User: The target is heme utilization protein.

Target sequence: MEATMIRQAAVVLAAVGSVMAAGMAQAASFDGNWSVLLTTSKGNCDKAYRFPVLVSGGRISYAGQSGATAQGGVNPSGQVSARFARGGDTLAASGRVKGDFGMGTWQSPTRECAGSWTAEKR

Starting nanobody, numbered sequentially along the chain: QVQLQESGGGLVQAGGSLRLSCKASGISVSKLIPTWYRQAPGKERELVALIFPGDGTYTVDSVKGRFTISRDNVQNTVYLEMNNLKPEDTAVYYCNAFDPSTNDLYWGQGTQVTVSS

Computed backbone of the complex, before any changes:
Amino acid sequence: MEATMIRQAAVVLAAVGSVMAAGMAQAASFDGNWSVLLTTSKGNCDKAYRFPVLVSGGRISYAGQSGATAQGGVNPSGQVSARFARGGDTLAASGRVKGDFGMGTWQSPTRECAGSWTAEKR
Amino acid sequence: QVQLQESGGGLVQAGGSLRLSCKASGISVSKLIPTWYRQAPGKERELVALIFPGDGTYTVDSVKGRFTISRDNVQNTVYLEMNNLKPEDTAVYYCNAFDPSTNDLYWGQGTQVTVSS
């Protein structure tokens, strides 16, 4: 009688543990502090501009001191979609992260500029 | 399948020059945004240079005036010309490329550059 109860309890505990571990790993894939460099290829914006970003739960937030805000995120496959705003200026960015590196393009209709971005996880 | 293969690394004395090559196959480099990154032992991987889809380039301040990124669309190859090399340039150099039409990101395997004093 005691051996049967122990076996069934162990099976239940093992199943719960596996599900929790898999969910945690998937949720934290790209989370952390990232250093983002914008480079300008079109328009008269700054040639290069570097700023920090926080990714938490796949959501992107601006982590610099300029008062900008950010919306968007990184999905589990590493696809990036983000928008940044400060005052009347807006910027849209898209691209990919893989491991500790990311790359993509950006554009600002309000500034009439566009270019590339790179990101490195810190 | 898209592949990037670096070559041209090696041992060089300080003040010397090297040219790194990144041969692409399975896609035209003219459609990509290629970059060079480097990673020294115990350091974080850092951007060195990139080319926009047009003809513009960006090179980080630590190597500006010494390193030049370029591409040859006929040879389907990206280059990094490295002049006046210094011991702090010692690193594994990686060729990367981003395809803005597919959001795909490609890495090479890296090539070692060692600069002795």

Advisor: All structures and effects on binding here come from computed models of the complex, not from measurement.

User: What does Thr35Met do to the nanobody?

Advisor: The model makes it less likely to bind. Thr35, in CDR1, rests against the target's Met103, as does its replacement. The longer side chain may crowd the spot, but the contacts don't explain the loss.

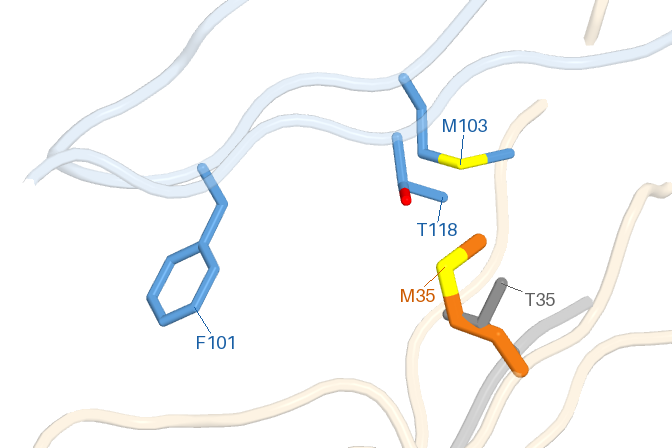
Thr35Met near the target's Phe101, Met103 and Thr118, with the old side chain gray, the new one orange and target residues blue. The close-ups each come from a single predicted structure, whose polar contacts are dashed; the discussion ignores those that don't recur across predictions.

User: And Leu50Asn + Thr57Leu?

Advisor: Binding becomes far less likely, and the model cannot place the nanobody reliably. These CDR2 residues only graze the target in the incumbent, Leu50 at Thr39 and Thr57 at Lys47, so lost contacts explain little.

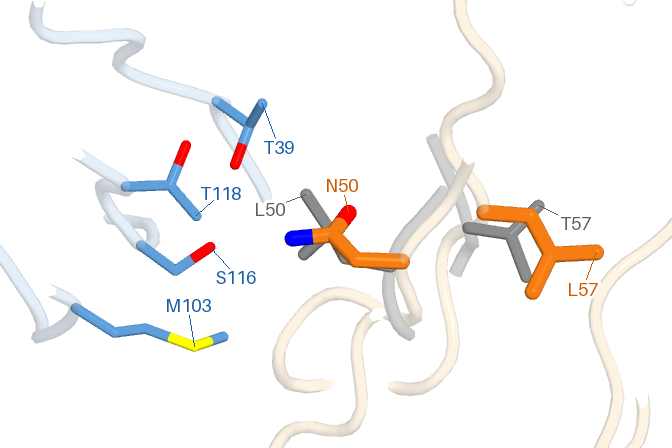
Leu50Asn + Thr57Leu with the target's Thr39, Met103, Ser116 and Thr118.

User: What about Phe52Arg + Tyr58Phe?

Advisor: This CDR2 pair is much less likely to bind, by the model. Phe52 covers the target's Thr39, Thr40, Ser41 and Ser116; arginine keeps only Thr39 and a hydrogen bond to Thr40's backbone. Tyr58 lies against the target's Leu37, Thr39, Lys47 and Ala48, and phenylalanine loses Lys47. Either swap could be responsible.

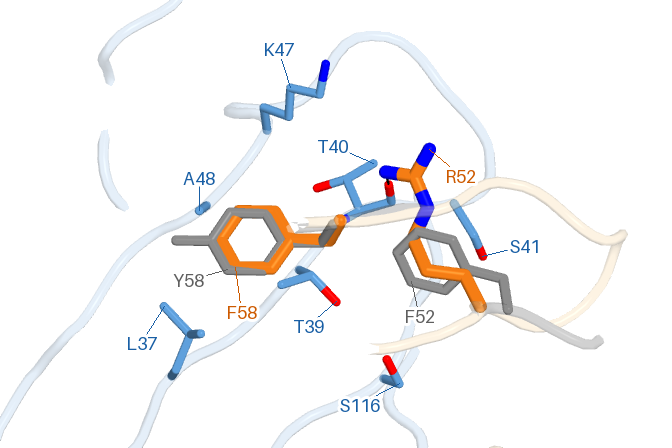
Phe52Arg + Tyr58Phe among the target's Leu37, Thr39, Thr40, Ser41, Lys47, Ala48 and Ser116.

User: How does Leu50Arg + Phe98Val fare?

Advisor: The predicted chance of binding falls sharply, with no dependable placement. Phe98, in CDR3, lies over the target's Gly95, Met103 and Gly104. Glycines leave a flat surface that a ring may cover better than valine, though the charge added at 50 could also hurt.

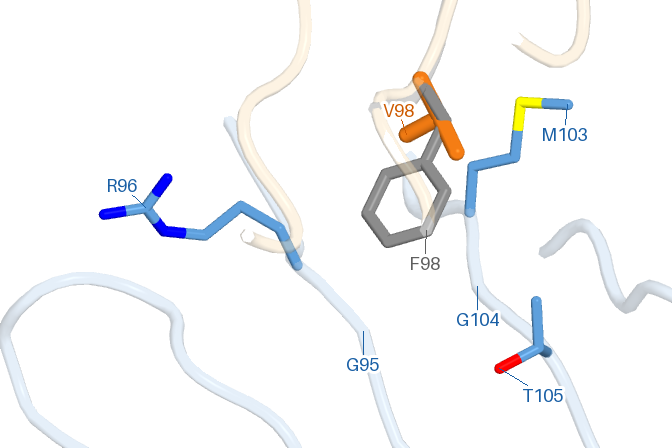
Phe98Val overlaid on the incumbent's pose, near the target's Gly95, Met103 and Gly104.

User: Tyr58Asp + Phe98Trp?

Advisor: It is far less likely to bind, and the model settles on no clear arrangement. Aspartate may suit the target's Leu37 and Ala48 poorly, or tryptophan may be too bulky for Phe98's place.

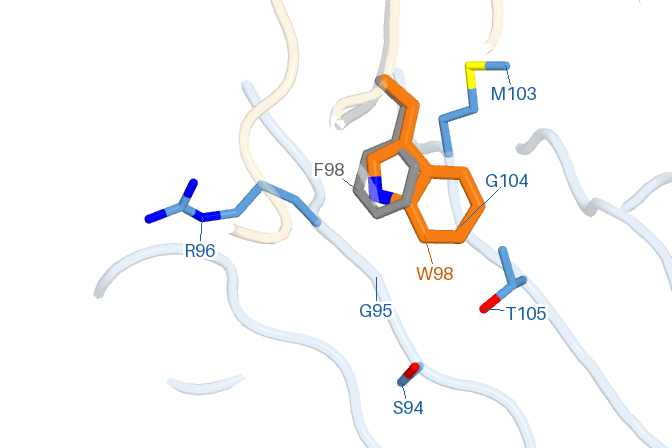
Phe98Trp overlaid on the incumbent's pose, by the target's Gly95, Met103 and Gly104.

User: What happens with Ile33Leu + Tyr58Ser?

Advisor: The model rates binding much less likely and leaves the complex uncertain. Ile33, in CDR1, normally meets the target's Met103. Leucine alters that shape, while serine is probably too small to cover Tyr58's patch.

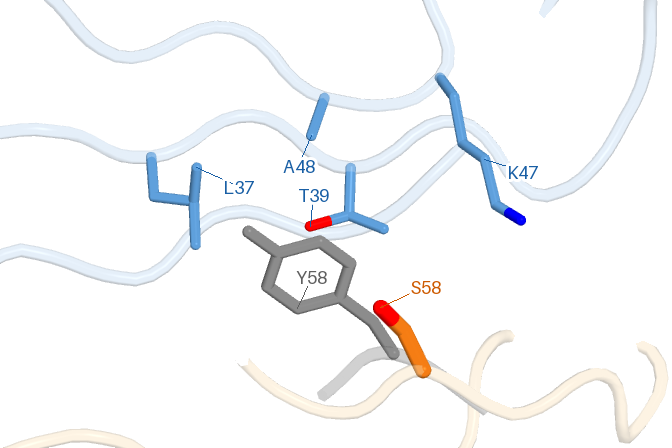
Tyr58Ser with the target's Leu37, Thr39, Lys47 and Ala48.

User: And Phe52Gln + Leu105Gln?

Advisor: Again binding is far less likely, with no trustworthy predicted structure. Besides replacing the ring at 52, this makes CDR3's Leu105 polar where it leans on the target's Arg96 and Met103. Losing that nonpolar contact is one possible cause.

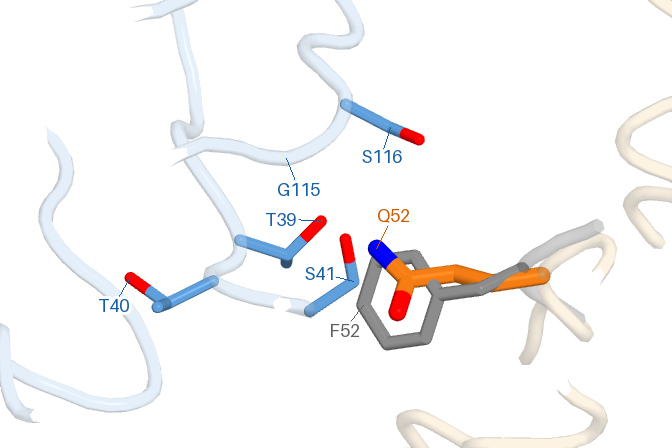
Phe52Gln overlaid on the incumbent's pose, near the target's Thr39, Thr40, Ser41 and Ser116.

User: What does Asp104Leu do?

Advisor: By the model, it leaves the nanobody much less likely to bind. Asp104, in CDR3, forms a salt bridge with the target's Arg96, which leucine merely brushes. As the only swap, it suggests that this charge pairing matters.

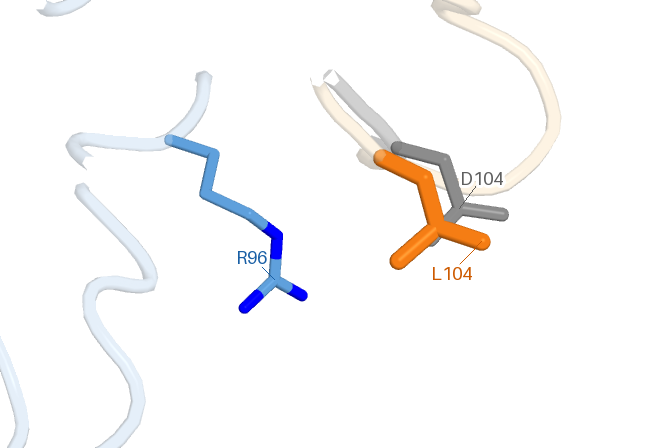
Asp104Leu beside the target's Arg96.

User: And Asn103Lys?

Advisor: The modelled likelihood of binding drops steeply, and the placement is unreliable. Asn103, in CDR3, hydrogen-bonds to the target's Gln79, touches Gly95 and bonds through its backbone to Arg96. Lysine's side chain cannot accept hydrogen bonds, and its charge may be unwelcome near Arg96.

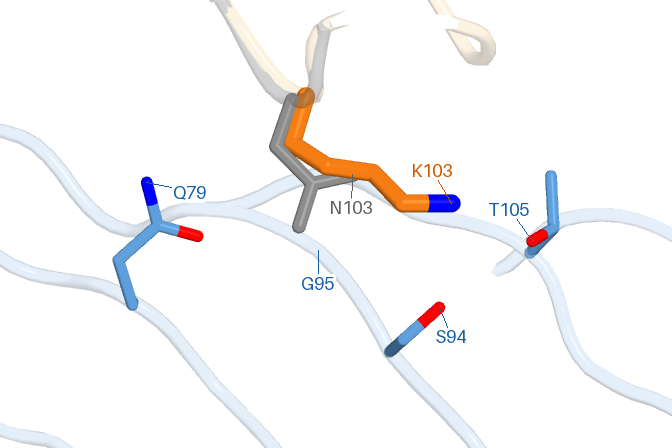
Asn103Lys overlaid on the incumbent's pose, with the target's Gln79, Ser94, Gly95 and Thr105.

User: How about Tyr58His?

Advisor: That is less likely to bind, the model says. Histidine keeps the target's Thr39 but loses Leu37, Lys47 and Ala48, so the smaller, more polar ring seems to cover too little.

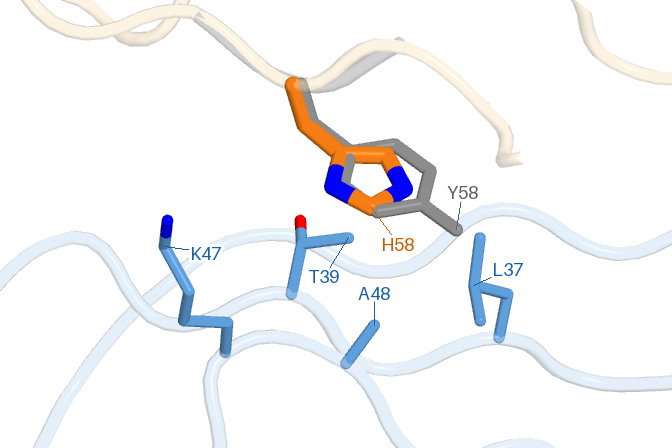
Tyr58His with the target's Leu37, Thr39, Lys47 and Ala48.

User: Ile33Leu + Thr57Ile?

Advisor: The prediction is a much lower chance of binding. Leu33 only skims the target's Met103 and Thr105, where isoleucine sits snugly against Met103. Ile57 makes no lasting contact in place of threonine's faint one. Both variants carrying Leu33 fare badly, but neither isolates it.

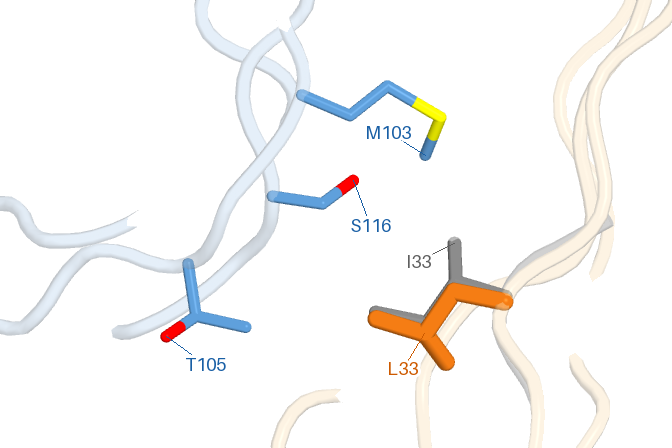
Ile33Leu near the target's Met103, Thr105 and Ser116.

User: What comes of Thr35Pro + Tyr58Thr?

Advisor: Binding is far less likely in the model. Pro35 still meets the target's Met103, though proline may strain the nanobody's strand. Thr58, like histidine, retains only the target's Thr39.

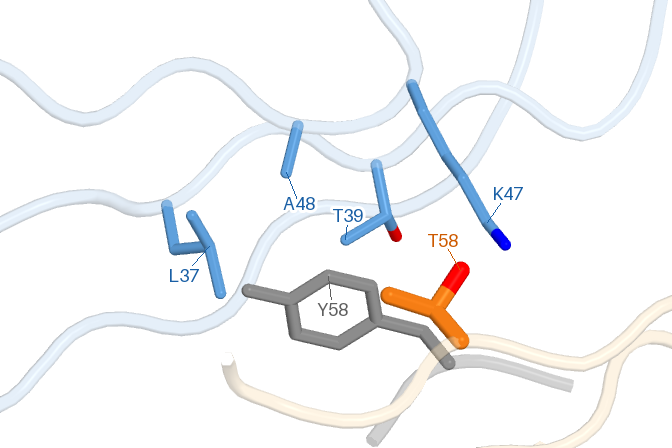
Tyr58Thr with the target's Leu37, Thr39, Lys47 and Ala48.

User: And Thr57Val?

Advisor: By the model, it is about as likely to bind as the incumbent, which stays. Valine gives up threonine's light touch on the target's Lys47, and Tyr58 loses that residue too. Those contacts appear dispensable.

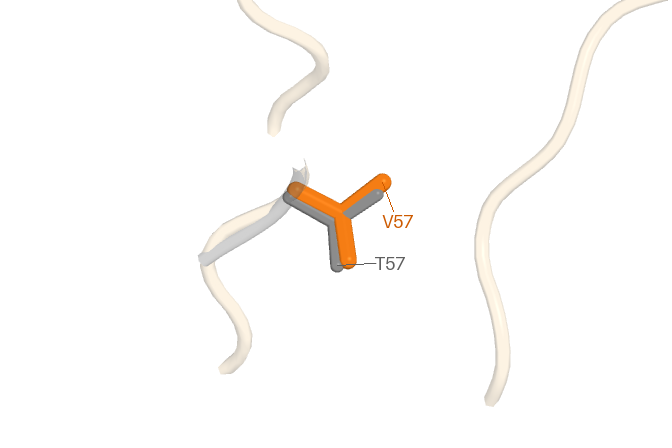
Thr57Val, with no target residue close enough to draw.

User: What about Phe52Glu + Asn103Gln?

Advisor: This pair is more likely to bind, by the model, and becomes the incumbent. Where phenylalanine simply covered the surface, Glu52 hydrogen-bonds to the target's Thr39 and Ser116 and still touches Ser41. A carboxylate is a natural partner for such hydroxyls. Gln103 bonds to the target's Ser94 instead of Gln79, keeping Gly95 and Arg96. Elsewhere, Ile33 gains the target's Ser116, and Thr57's backbone bonds to Lys47 as Tyr58 leaves it. Neither swap can take the credit alone.

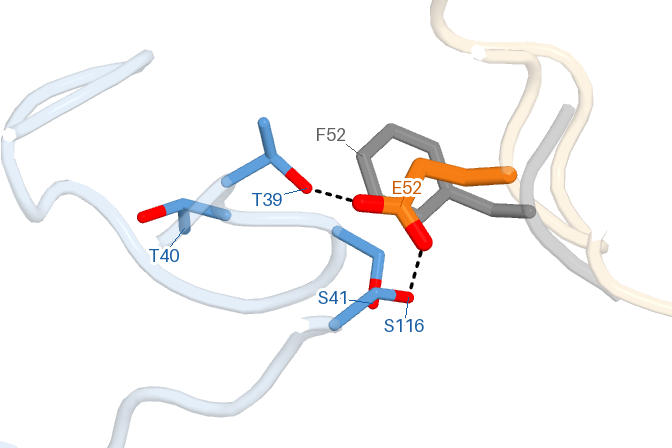
Phe52Glu among the target's Thr39, Thr40, Ser41 and Ser116.

User: How does Thr35Val + Tyr58Trp compare?

Advisor: The predicted likelihood of binding is essentially unchanged, so neither swap is kept. Valine, similar to threonine in size, still meets the target's Met103. Tryptophan holds the target's Leu37 and Thr39 but loses Ala48, while the nanobody's Leu47 picks up the target's Thr118.

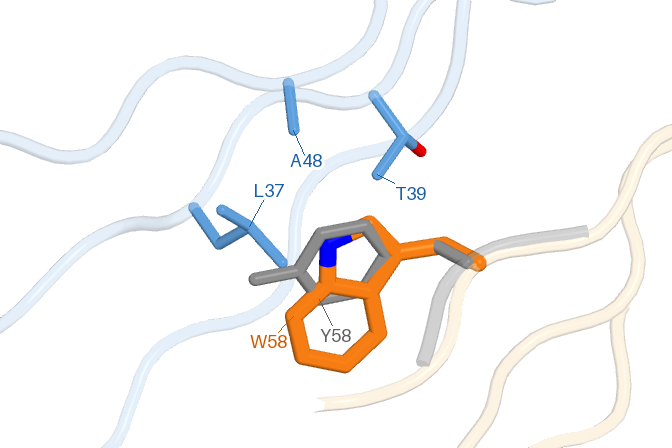
Tyr58Trp with the target's Leu37, Thr39 and Ala48.

User: And Leu105Phe?

Advisor: The model finds it more likely to bind, making it the incumbent. Leucine touches the target's Met103 and bonds through its backbone to Lys98. Phenylalanine keeps both and spreads across Arg96, Val97, Lys98, Phe101 and Gly102, apparently filling space that leucine leaves open. Asp104 adds a salt bridge to the target's Lys98, and Gln103 trades its packing against Gly95 for a hydrogen bond to that backbone. Ile33 loses the target's Met103.

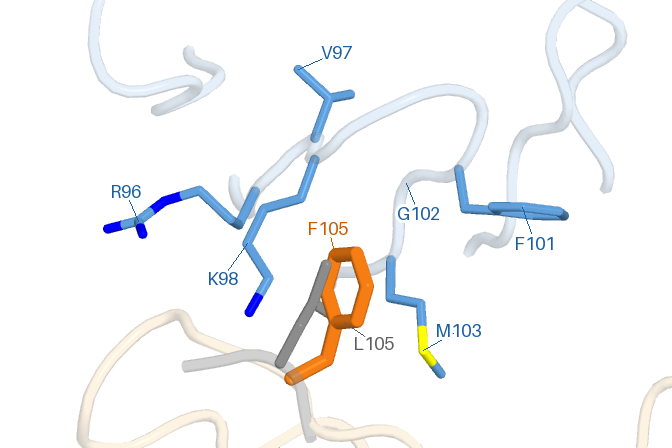
Leu105Phe against the target's Arg96, Val97, Lys98, Phe101, Gly102 and Met103.

User: Which design is best overall?

Advisor: The one carrying Phe52Glu + Asn103Gln + Leu105Phe. The model is confident of its interface and rates it more likely to bind than the start.

Final sequence: QVQLQESGGGLVQAGGSLRLSCKASGISVSKLIPTWYRQAPGKERELVALIEPGDGTYTVDSVKGRFTISRDNVQNTVYLEMNNLKPEDTAVYYCNAFDPSTQDFYWGQGTQVTVSS

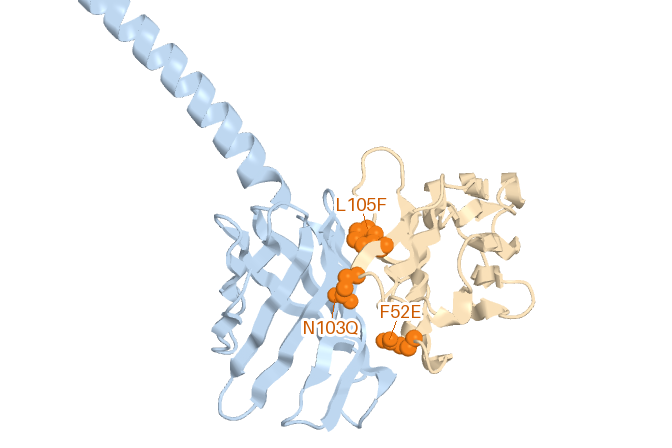
The final complex, target pale blue and nanobody pale orange, with side chains that differ from the start as orange spheres.

User: What does this target want from a binder?

Advisor: The predictions favor aromatic cover of the target's strand around Met103 and the neighboring Gly95, supplied by the nanobody's Phe98 and Phe105, with a small threonine or valine at 35. Framework Tyr37, Arg45 and Trp107 surround the target's Phe101, though no round tests them.

They also favor Asp104 opposite the target's Arg96 and Lys98, and a large ring at 58 over its Leu37 and Thr39. Glu52, facing the target's hydroxyls, and a neutral amide at 103 do well together. Position 57 appears to contribute little.

The swaps to avoid, by the model, are methionine at 35, lysine at 103, leucine at 104 and histidine at 58. Smaller residues at 58 and replacements for Ile33, Leu50 or Phe98 also look risky, although that evidence comes only from paired swaps.